The binder covers a largely hydrophobic stretch of β-strands, bordered by a few acidic side chains, on an ester cyclase from Sphingobacteriaceae (possibly one domain of the protein). The binder is a nanobody, and it reaches this surface with all three of its loops, CDR1, CDR2 and CDR3.

Target sequence: MPDLQFKIDFIVASENQVASRLIFHCTPKAEFKGIPVNGRKVLFAEHVFYKLLDDKISEVSLLIDTDAIRAQISQ

Starting nanobody: QVQLVESGGGLVQAGGSLRLSCAASGANLIVVKWTWFRQAPGKEREFVAAVYYNDDSATYLPSVKGRFTISRDNAKNTVYLQMSSLKPEDTAVYYCGGLVLIVGGRTELYKYWGQGTQVTVSS

Computed backbone of the complex, before any changes:
Amino acid sequence: MPDLQFKIDFIVASENQVASRLIFHCTPKAEFKGIPVNGRKVLFAEHVFYKLLDDKISEVSLLIDTDAIRAQISQ
Amino acid sequence: QVQLVESGGGLVQAGGSLRLSCAASGANLIVVKWTWFRQAPGKEREFVAAVYYNDDSATYLPSVKGRFTISRDNAKNTVYLQMSSLKPEDTAVYYCGGLVLIVGGRTELYKYWGQGTQVTVSS
Repeated sequence: MPDLQFKIDFIVASENQVASRLIFHCTPKAEFKGIPVNGRKVLFAEHVFYKLLDDKISEVSLLIDTDAIRAQISQ
Repeated sequence: QVQLVESGGGLVQAGGSLRLSCAASGANLIVVKWTWFRQAPGKEREFVAAVYYNDDSATYLPSVKGRFTISRDNAKNTVYLQMSSLKPEDTAVYYCGGLVLIVGGRTELYKYWGQGTQVTVSS
């Protein structure tokens, strides 16, 4: 995405975990997560949670607020 | 590409001070944990200090606690190591490490290391 813009809402990091909530304001060109965005600028959150063991990633959990994206393109 | 680059090393007399810096360069990155390690000739790499993105508290190798201070500037993607009351046993190559989020359509977490900066403490 050539116009990728994001802001950090928060990041919490510790020995065993990293948690982030990032706010994207960007223009996916066609389809994003099954949603036909078709070049519209959308604002949405991404949550990424990592569990760490000995500084290596043991689990990843990613959630993107696709409901917010759908609501924006339905208007 | 993400690069971590250390600076501020050099030769200093025992009892002296140095300030090391490490800057992360690259697009769309967030360093969530900074770590300093050191390695003296013939010895294994040794943890020195660490600090997190969201927390002012730091952890230190016991032998440097009270003499070294780690700090970071999230806006500049930079970590510092203020070294005071230096001793000959602090002589080593100092490396910074970073646990880095690379932000994109799929944000991913990676570990990076710098090339190191030499610190030499003469008696």

All structures and outcomes here are computed from a structural model: they are plausible predictions that no measurement has checked. Residues are numbered sequentially along each chain, without an antibody scheme. Every substitution is in the binder and is made on the running best, initially the starting nanobody.

What happens with Glu108Asp, which shortens a CDR3 side chain that only grazes the target's Tyr50? The design is level with the running best by the score and is set aside. Asp108 brushes target Ile57, while its neighbours trade hydrogen bonds for packing contacts, changes that may offset each other.

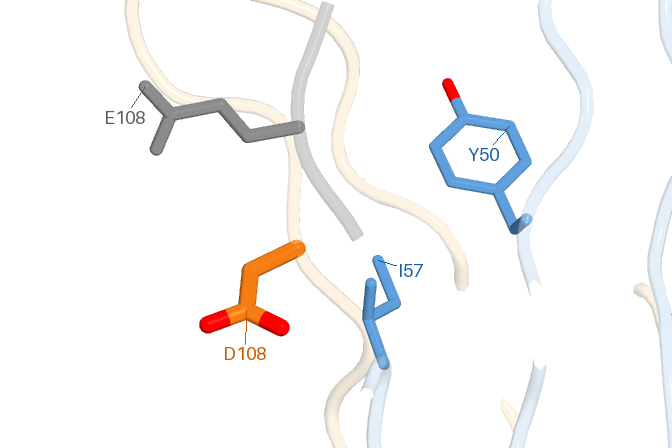
Glu108Asp beside target Tyr50 and Ile57, with the old side chain gray, the new one orange and target residues blue. In every panel, a dashed line is a polar contact in that particular model; the text counts only contacts that most of the models share.

How does Leu99Asp fare, putting a charge where CDR3 lightly touches target Val18 and Leu52? The score is essentially unchanged, and leucine stays. Asp99 sits near the like-charged target Asp55, which loses its salt bridge to binder Lys33. The contacts do not explain why this costs so little.

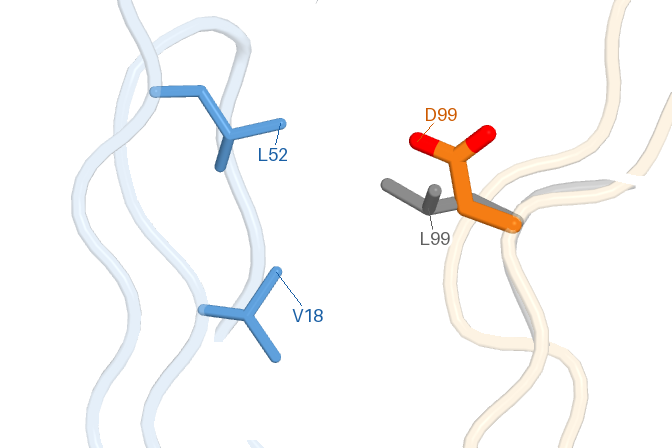
Leu99Asp with target Val18 and Leu52.

What follows from Tyr52Phe in CDR2, where tyrosine rests on target Ala13 and Ser14 and hydrogen-bonds to the backbone of Glu15? The two designs tie by the score, so tyrosine remains. Phenylalanine loses the hydrogen bond but lies against all three residues, and a new salt bridge from binder Lys33 to target Glu15 may compensate.

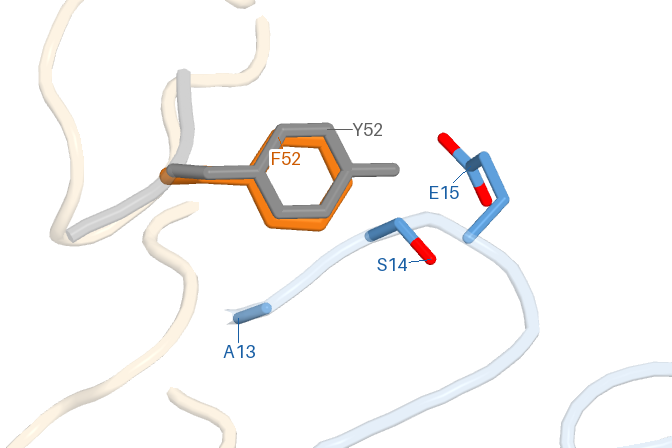
Tyr52Phe with target Ala13, Ser14 and Glu15.

What does Val32Arg do in CDR1, where valine nestles against target Ile11 and Val18? This design is far inferior by the score and is dropped. The model finds no reliable placement for it, probably because a long, charged side chain fits poorly into a small hydrophobic site.

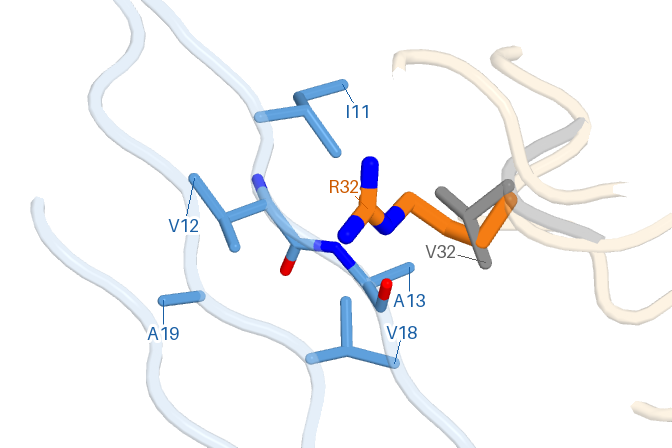
Val32Arg laid onto the earlier design's pose, near target Ile11, Ala13 and Val18.

In CDR3, Val103 contacts target Phe6, Leu22 and Phe24, while Leu109 meets target Tyr50 and Ile57, so what comes of Val103Thr with Leu109Phe? The pair is inferior by the score and is not kept. Thr103 retains only Phe6. Phe109 adds target Val18 and Leu52, but binder positions 107 and 109 lose their hydrogen bonds to the target. Either added polarity or added bulk could be responsible.

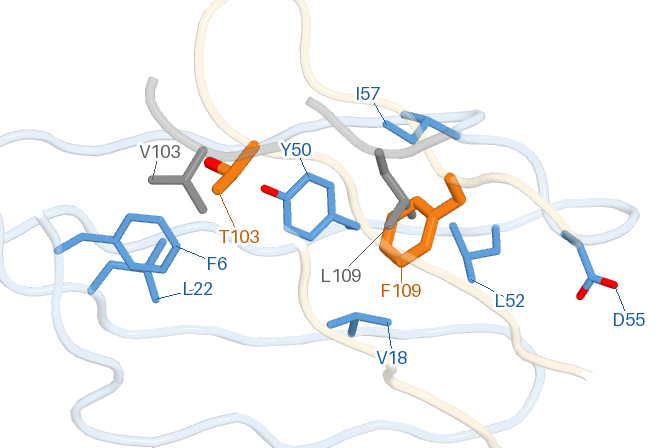
Val103Thr and Leu109Phe among target Phe6, Leu22, Tyr50 and Ile57.

What about Leu99Tyr, a ring in place of the leucine that skims target Val18 and Leu52? It comes out even by the score, leaving the running best unchanged. Tyrosine reaches target Leu52 and Ile57 and hydrogen-bonds to Asp55 and the Lys56 backbone. Binder Lys33 loses its salt bridge, however, which may cancel the gain.

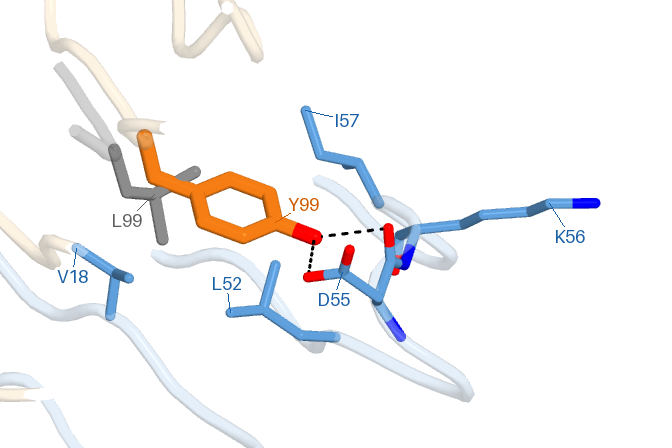
Leu99Tyr with target Leu52, Asp55, Lys56 and Ile57.

How does Lys33Arg compare, given that this CDR1 lysine forms a salt bridge with target Asp55? It is superior by the score and becomes the running best. Arginine keeps the bridge, and binder Lys111 gains a hydrogen bond to the Asp55 backbone. Arginine's broad charged group may offer better geometry around this acid.

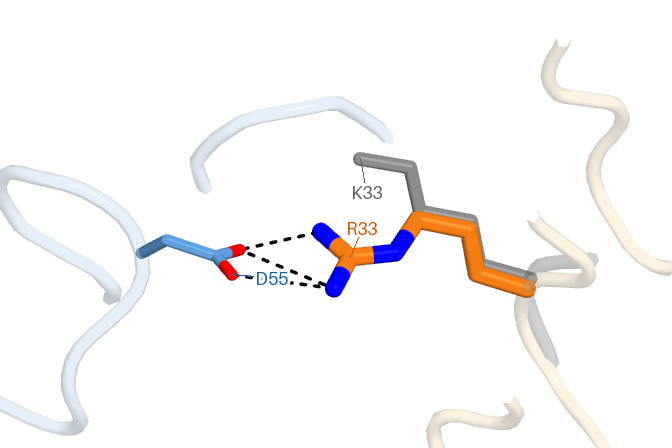
Lys33Arg with target Asp55.

What if Tyr52Arg, Leu99Val and Thr107Glu come together? Tyr52 lies along target Ala13 to Glu15, Leu99 has only glancing contacts, and CDR3's Thr107 touches target Val48 and hydrogen-bonds to Glu46 and Tyr50. By the score the result is far inferior, and it is discarded. No dependable pose emerges. Repulsion between Glu107 and target Glu46 is one possibility, but the substitutions cannot be separated.

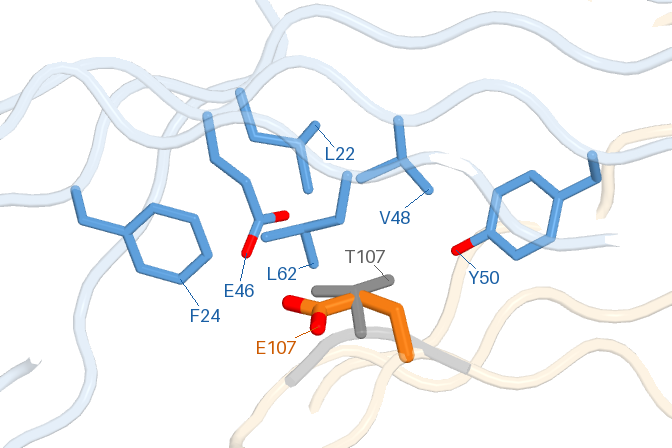
Thr107Glu near target Glu46, Val48 and Tyr50.

How do Asn54Asp and Thr107Ser fare together? CDR2's Asn54 meets target Val12 and bonds to the Ala13 backbone, while Thr107 engages target Glu46, Val48 and Tyr50. The design is inferior by the score and is left behind. Asp54 keeps its contacts and adds target Ile11. Ser107 still hydrogen-bonds but no longer touches Val48, suggesting a role for threonine's methyl group.

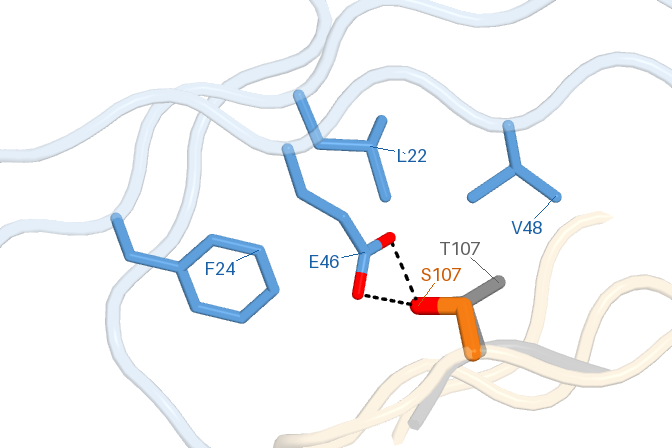
Thr107Ser with target Leu22, Phe24, Glu46 and Val48.

What results from Tyr53Asn, Asn54Leu and Arg106Ser? CDR2's Tyr53 covers target Ile8 and Ile11, Asn54 holds target Val12 and Ala13, and CDR3's Arg106 leans on target Leu62. Far inferior by the score, this design is rejected. Asn53 and Ser106 make no lasting contact, and Leu54 shifts to target Phe10 and Ile11. CDR2 loses its hydrogen bonds to the target backbone, which may loosen that side of the interface.

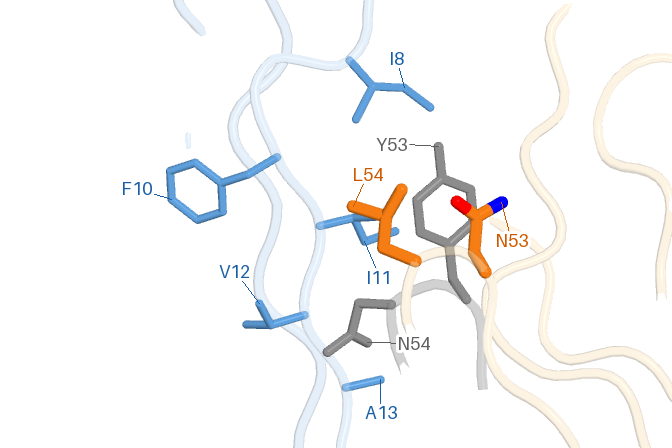
Tyr53Asn and Asn54Leu with target Ile8, Phe10, Ile11 and Ala13.

And what of Arg33Lys, Tyr53Met and Gly104Met? Arg33 pairs with target Asp55, Tyr53 covers target Ile8 and Ile11, and CDR3's Gly104 grazes target Leu4, Phe24 and Glu46. The combination proves far inferior by the score and is dropped. Lys33 scarcely reaches Asp55, Met53 keeps only Ile11, and Met104 finds no stable partner. Undoing the earlier gain at position 33 probably contributes, though its share is unknown.

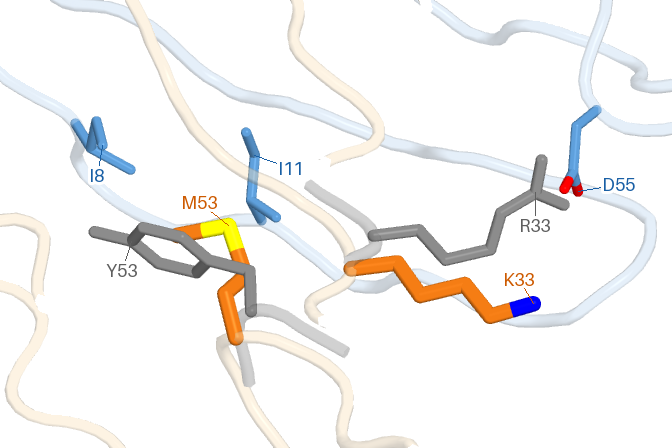
Arg33Lys and Tyr53Met with target Ile8, Ile11 and Asp55.

What does Asn54Asp do alone, at the contact with target Val12 and Ala13? It matches the running best by the score, and asparagine stays. Aspartate again preserves the backbone hydrogen bond and adds target Ile11. This points to Thr107Ser, alone or in combination, as the likely source of the earlier pair's decline.

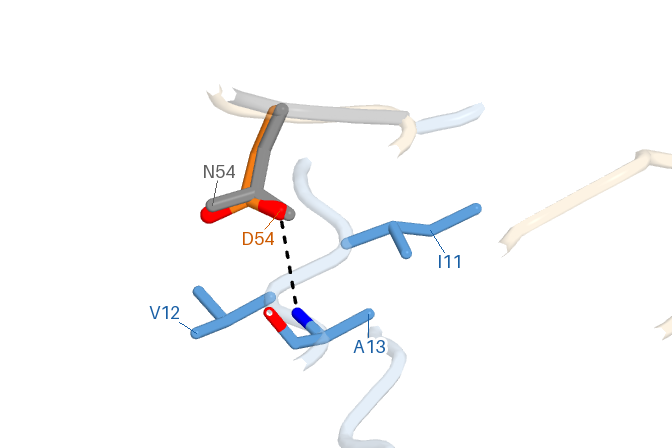
Asn54Asp with target Ile11, Val12 and Ala13.

Where do Asn28Leu, Arg106Gly and Glu108Pro lead? CDR1's Asn28 sits against target Leu4 and Phe6, Arg106 touches target Leu62, and Glu108 brushes target Tyr50. The design is superior by the score, and all three are carried forward. Leu28 keeps the same partners, while Gly106 and Pro108 make only faint contacts. Leucine may suit its nonpolar neighbours better, and glycine and proline may favour the loop's bound shape, but none can be credited alone.

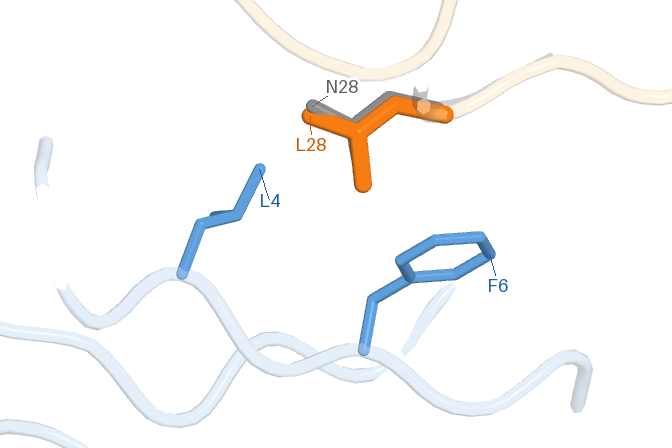
Asn28Leu with target Leu4 and Phe6.

How does CDR3 respond to Thr107Leu, Leu109Ser and Lys111Tyr? Thr107 bonds to target Glu46 and Tyr50, Leu109 lies against target Tyr50 and Ile57, and Lys111 bridges to target Asp55. The outcome is far inferior by the score, and the running best stands. The model cannot settle on a pose, plausibly because a hydroxyl, a hydrophobic contact and a positive charge vanish at once.

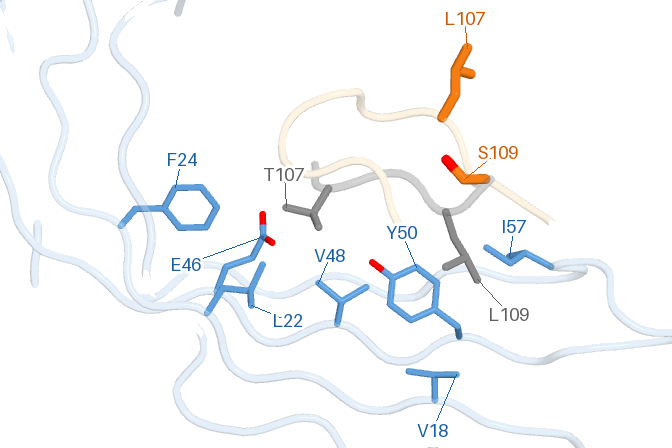
Thr107Leu and Leu109Ser near target Glu46, Val48, Tyr50 and Ile57.

What is the effect of Leu29Phe in CDR1 with Gly105Glu in CDR3, where neither old residue consistently touches the target? Superior by the score, this design takes over as the running best. Phe29 still has no regular partner, and Glu105 only skims target Met1, Phe32 and Glu46. Elsewhere, binder Leu101 and Thr107 gain contact with target Val18 and Val48 respectively, and the Gly106 backbone bonds to target Glu46. The benefit may be indirect, through loop positioning.

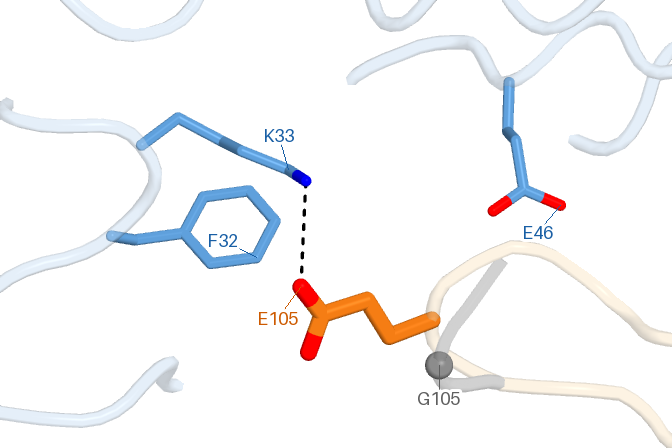
Gly105Glu with the target's Phe32, Lys33 and Glu46.

What happens with Leu109His, where leucine contacts target Tyr50 and Ile57 and its backbone bonds to Tyr50? This substitution is far inferior by the score, so leucine remains. Histidine keeps only Ile57, and binder Gly106 and Thr107 lose their bonds to target Glu46. A polar ring seems to fit this hydrophobic spot poorly and to unsettle the loop.

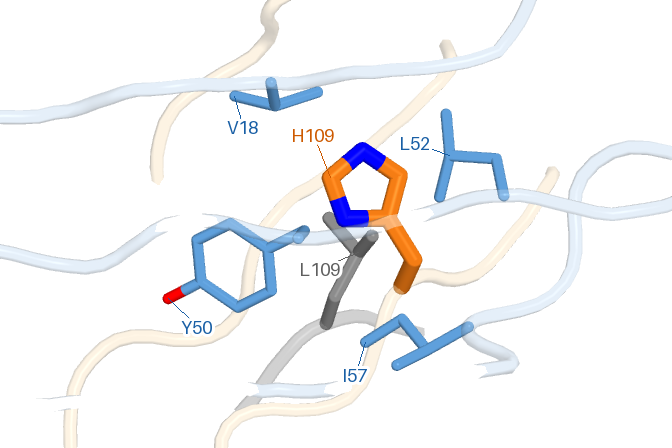
Leu109His with target Val18, Tyr50, Leu52 and Ile57.

How do Leu28Gly, Tyr52Phe and Leu109Phe combine? Leu28 covers target Leu4 and Phe6, Tyr52 follows target Ala13 to Glu15, and Leu109 meets target Tyr50 and Ile57. By the score the design is far inferior, and it is not adopted. Gly28 hardly reaches Phe6, and both phenylalanines keep their packing but lose hydrogen bonds, although Phe109 adds target Val18 and Leu52. Since Tyr52Phe alone is neutral in an earlier design, the other two are likelier causes.

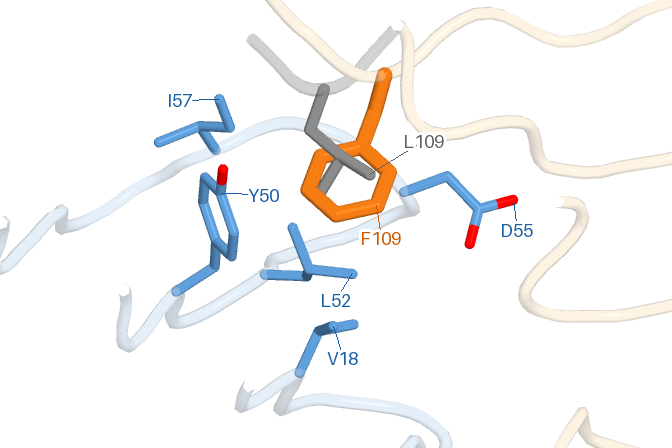
Leu109Phe with target Val18, Tyr50, Leu52 and Ile57.

The overall best design carries Asn28Leu, Leu29Phe, Lys33Arg, Gly105Glu, Arg106Gly and Glu108Pro. It is far superior to the start by the score, and its interface is predicted with confidence.

Final nanobody: QVQLVESGGGLVQAGGSLRLSCAASGALFIVVRWTWFRQAPGKEREFVAAVYYNDDSATYLPSVKGRFTISRDNAKNTVYLQMSSLKPEDTAVYYCGGLVLIVGEGTPLYKYWGQGTQVTVSS

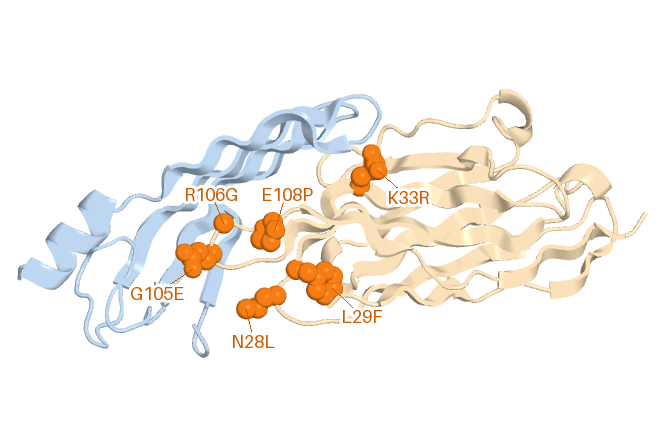
The final complex, with the target pale blue, the binder pale orange and side chains that differ from the start as orange spheres.

Against this target, the predictions favour nonpolar side chains over the strands: binder Leu28, Ile30, Val32 and Val103 across the patch around target Phe6, Ile11, Val18 and Leu22, with binder Leu101 and Leu109 against target Tyr50. They also favour polar anchors, with binder Arg33 and Lys111 pairing with target Asp55, and binder Thr107 bonding to target Glu46 and Tyr50. CDR2 retains aromatic rings at 52 and 53 and accepts asparagine or aspartate at 54. Position 99 is tolerant, and extra contacts there bring no computed gain.

The modelled results argue against arginine at binder position 32 and histidine at 109. Less directly, since the evidence comes from combined substitutions, they also discourage replacing Thr107 or Tyr53, putting phenylalanine or serine at 109, making 103 polar, or removing the side chain at 28.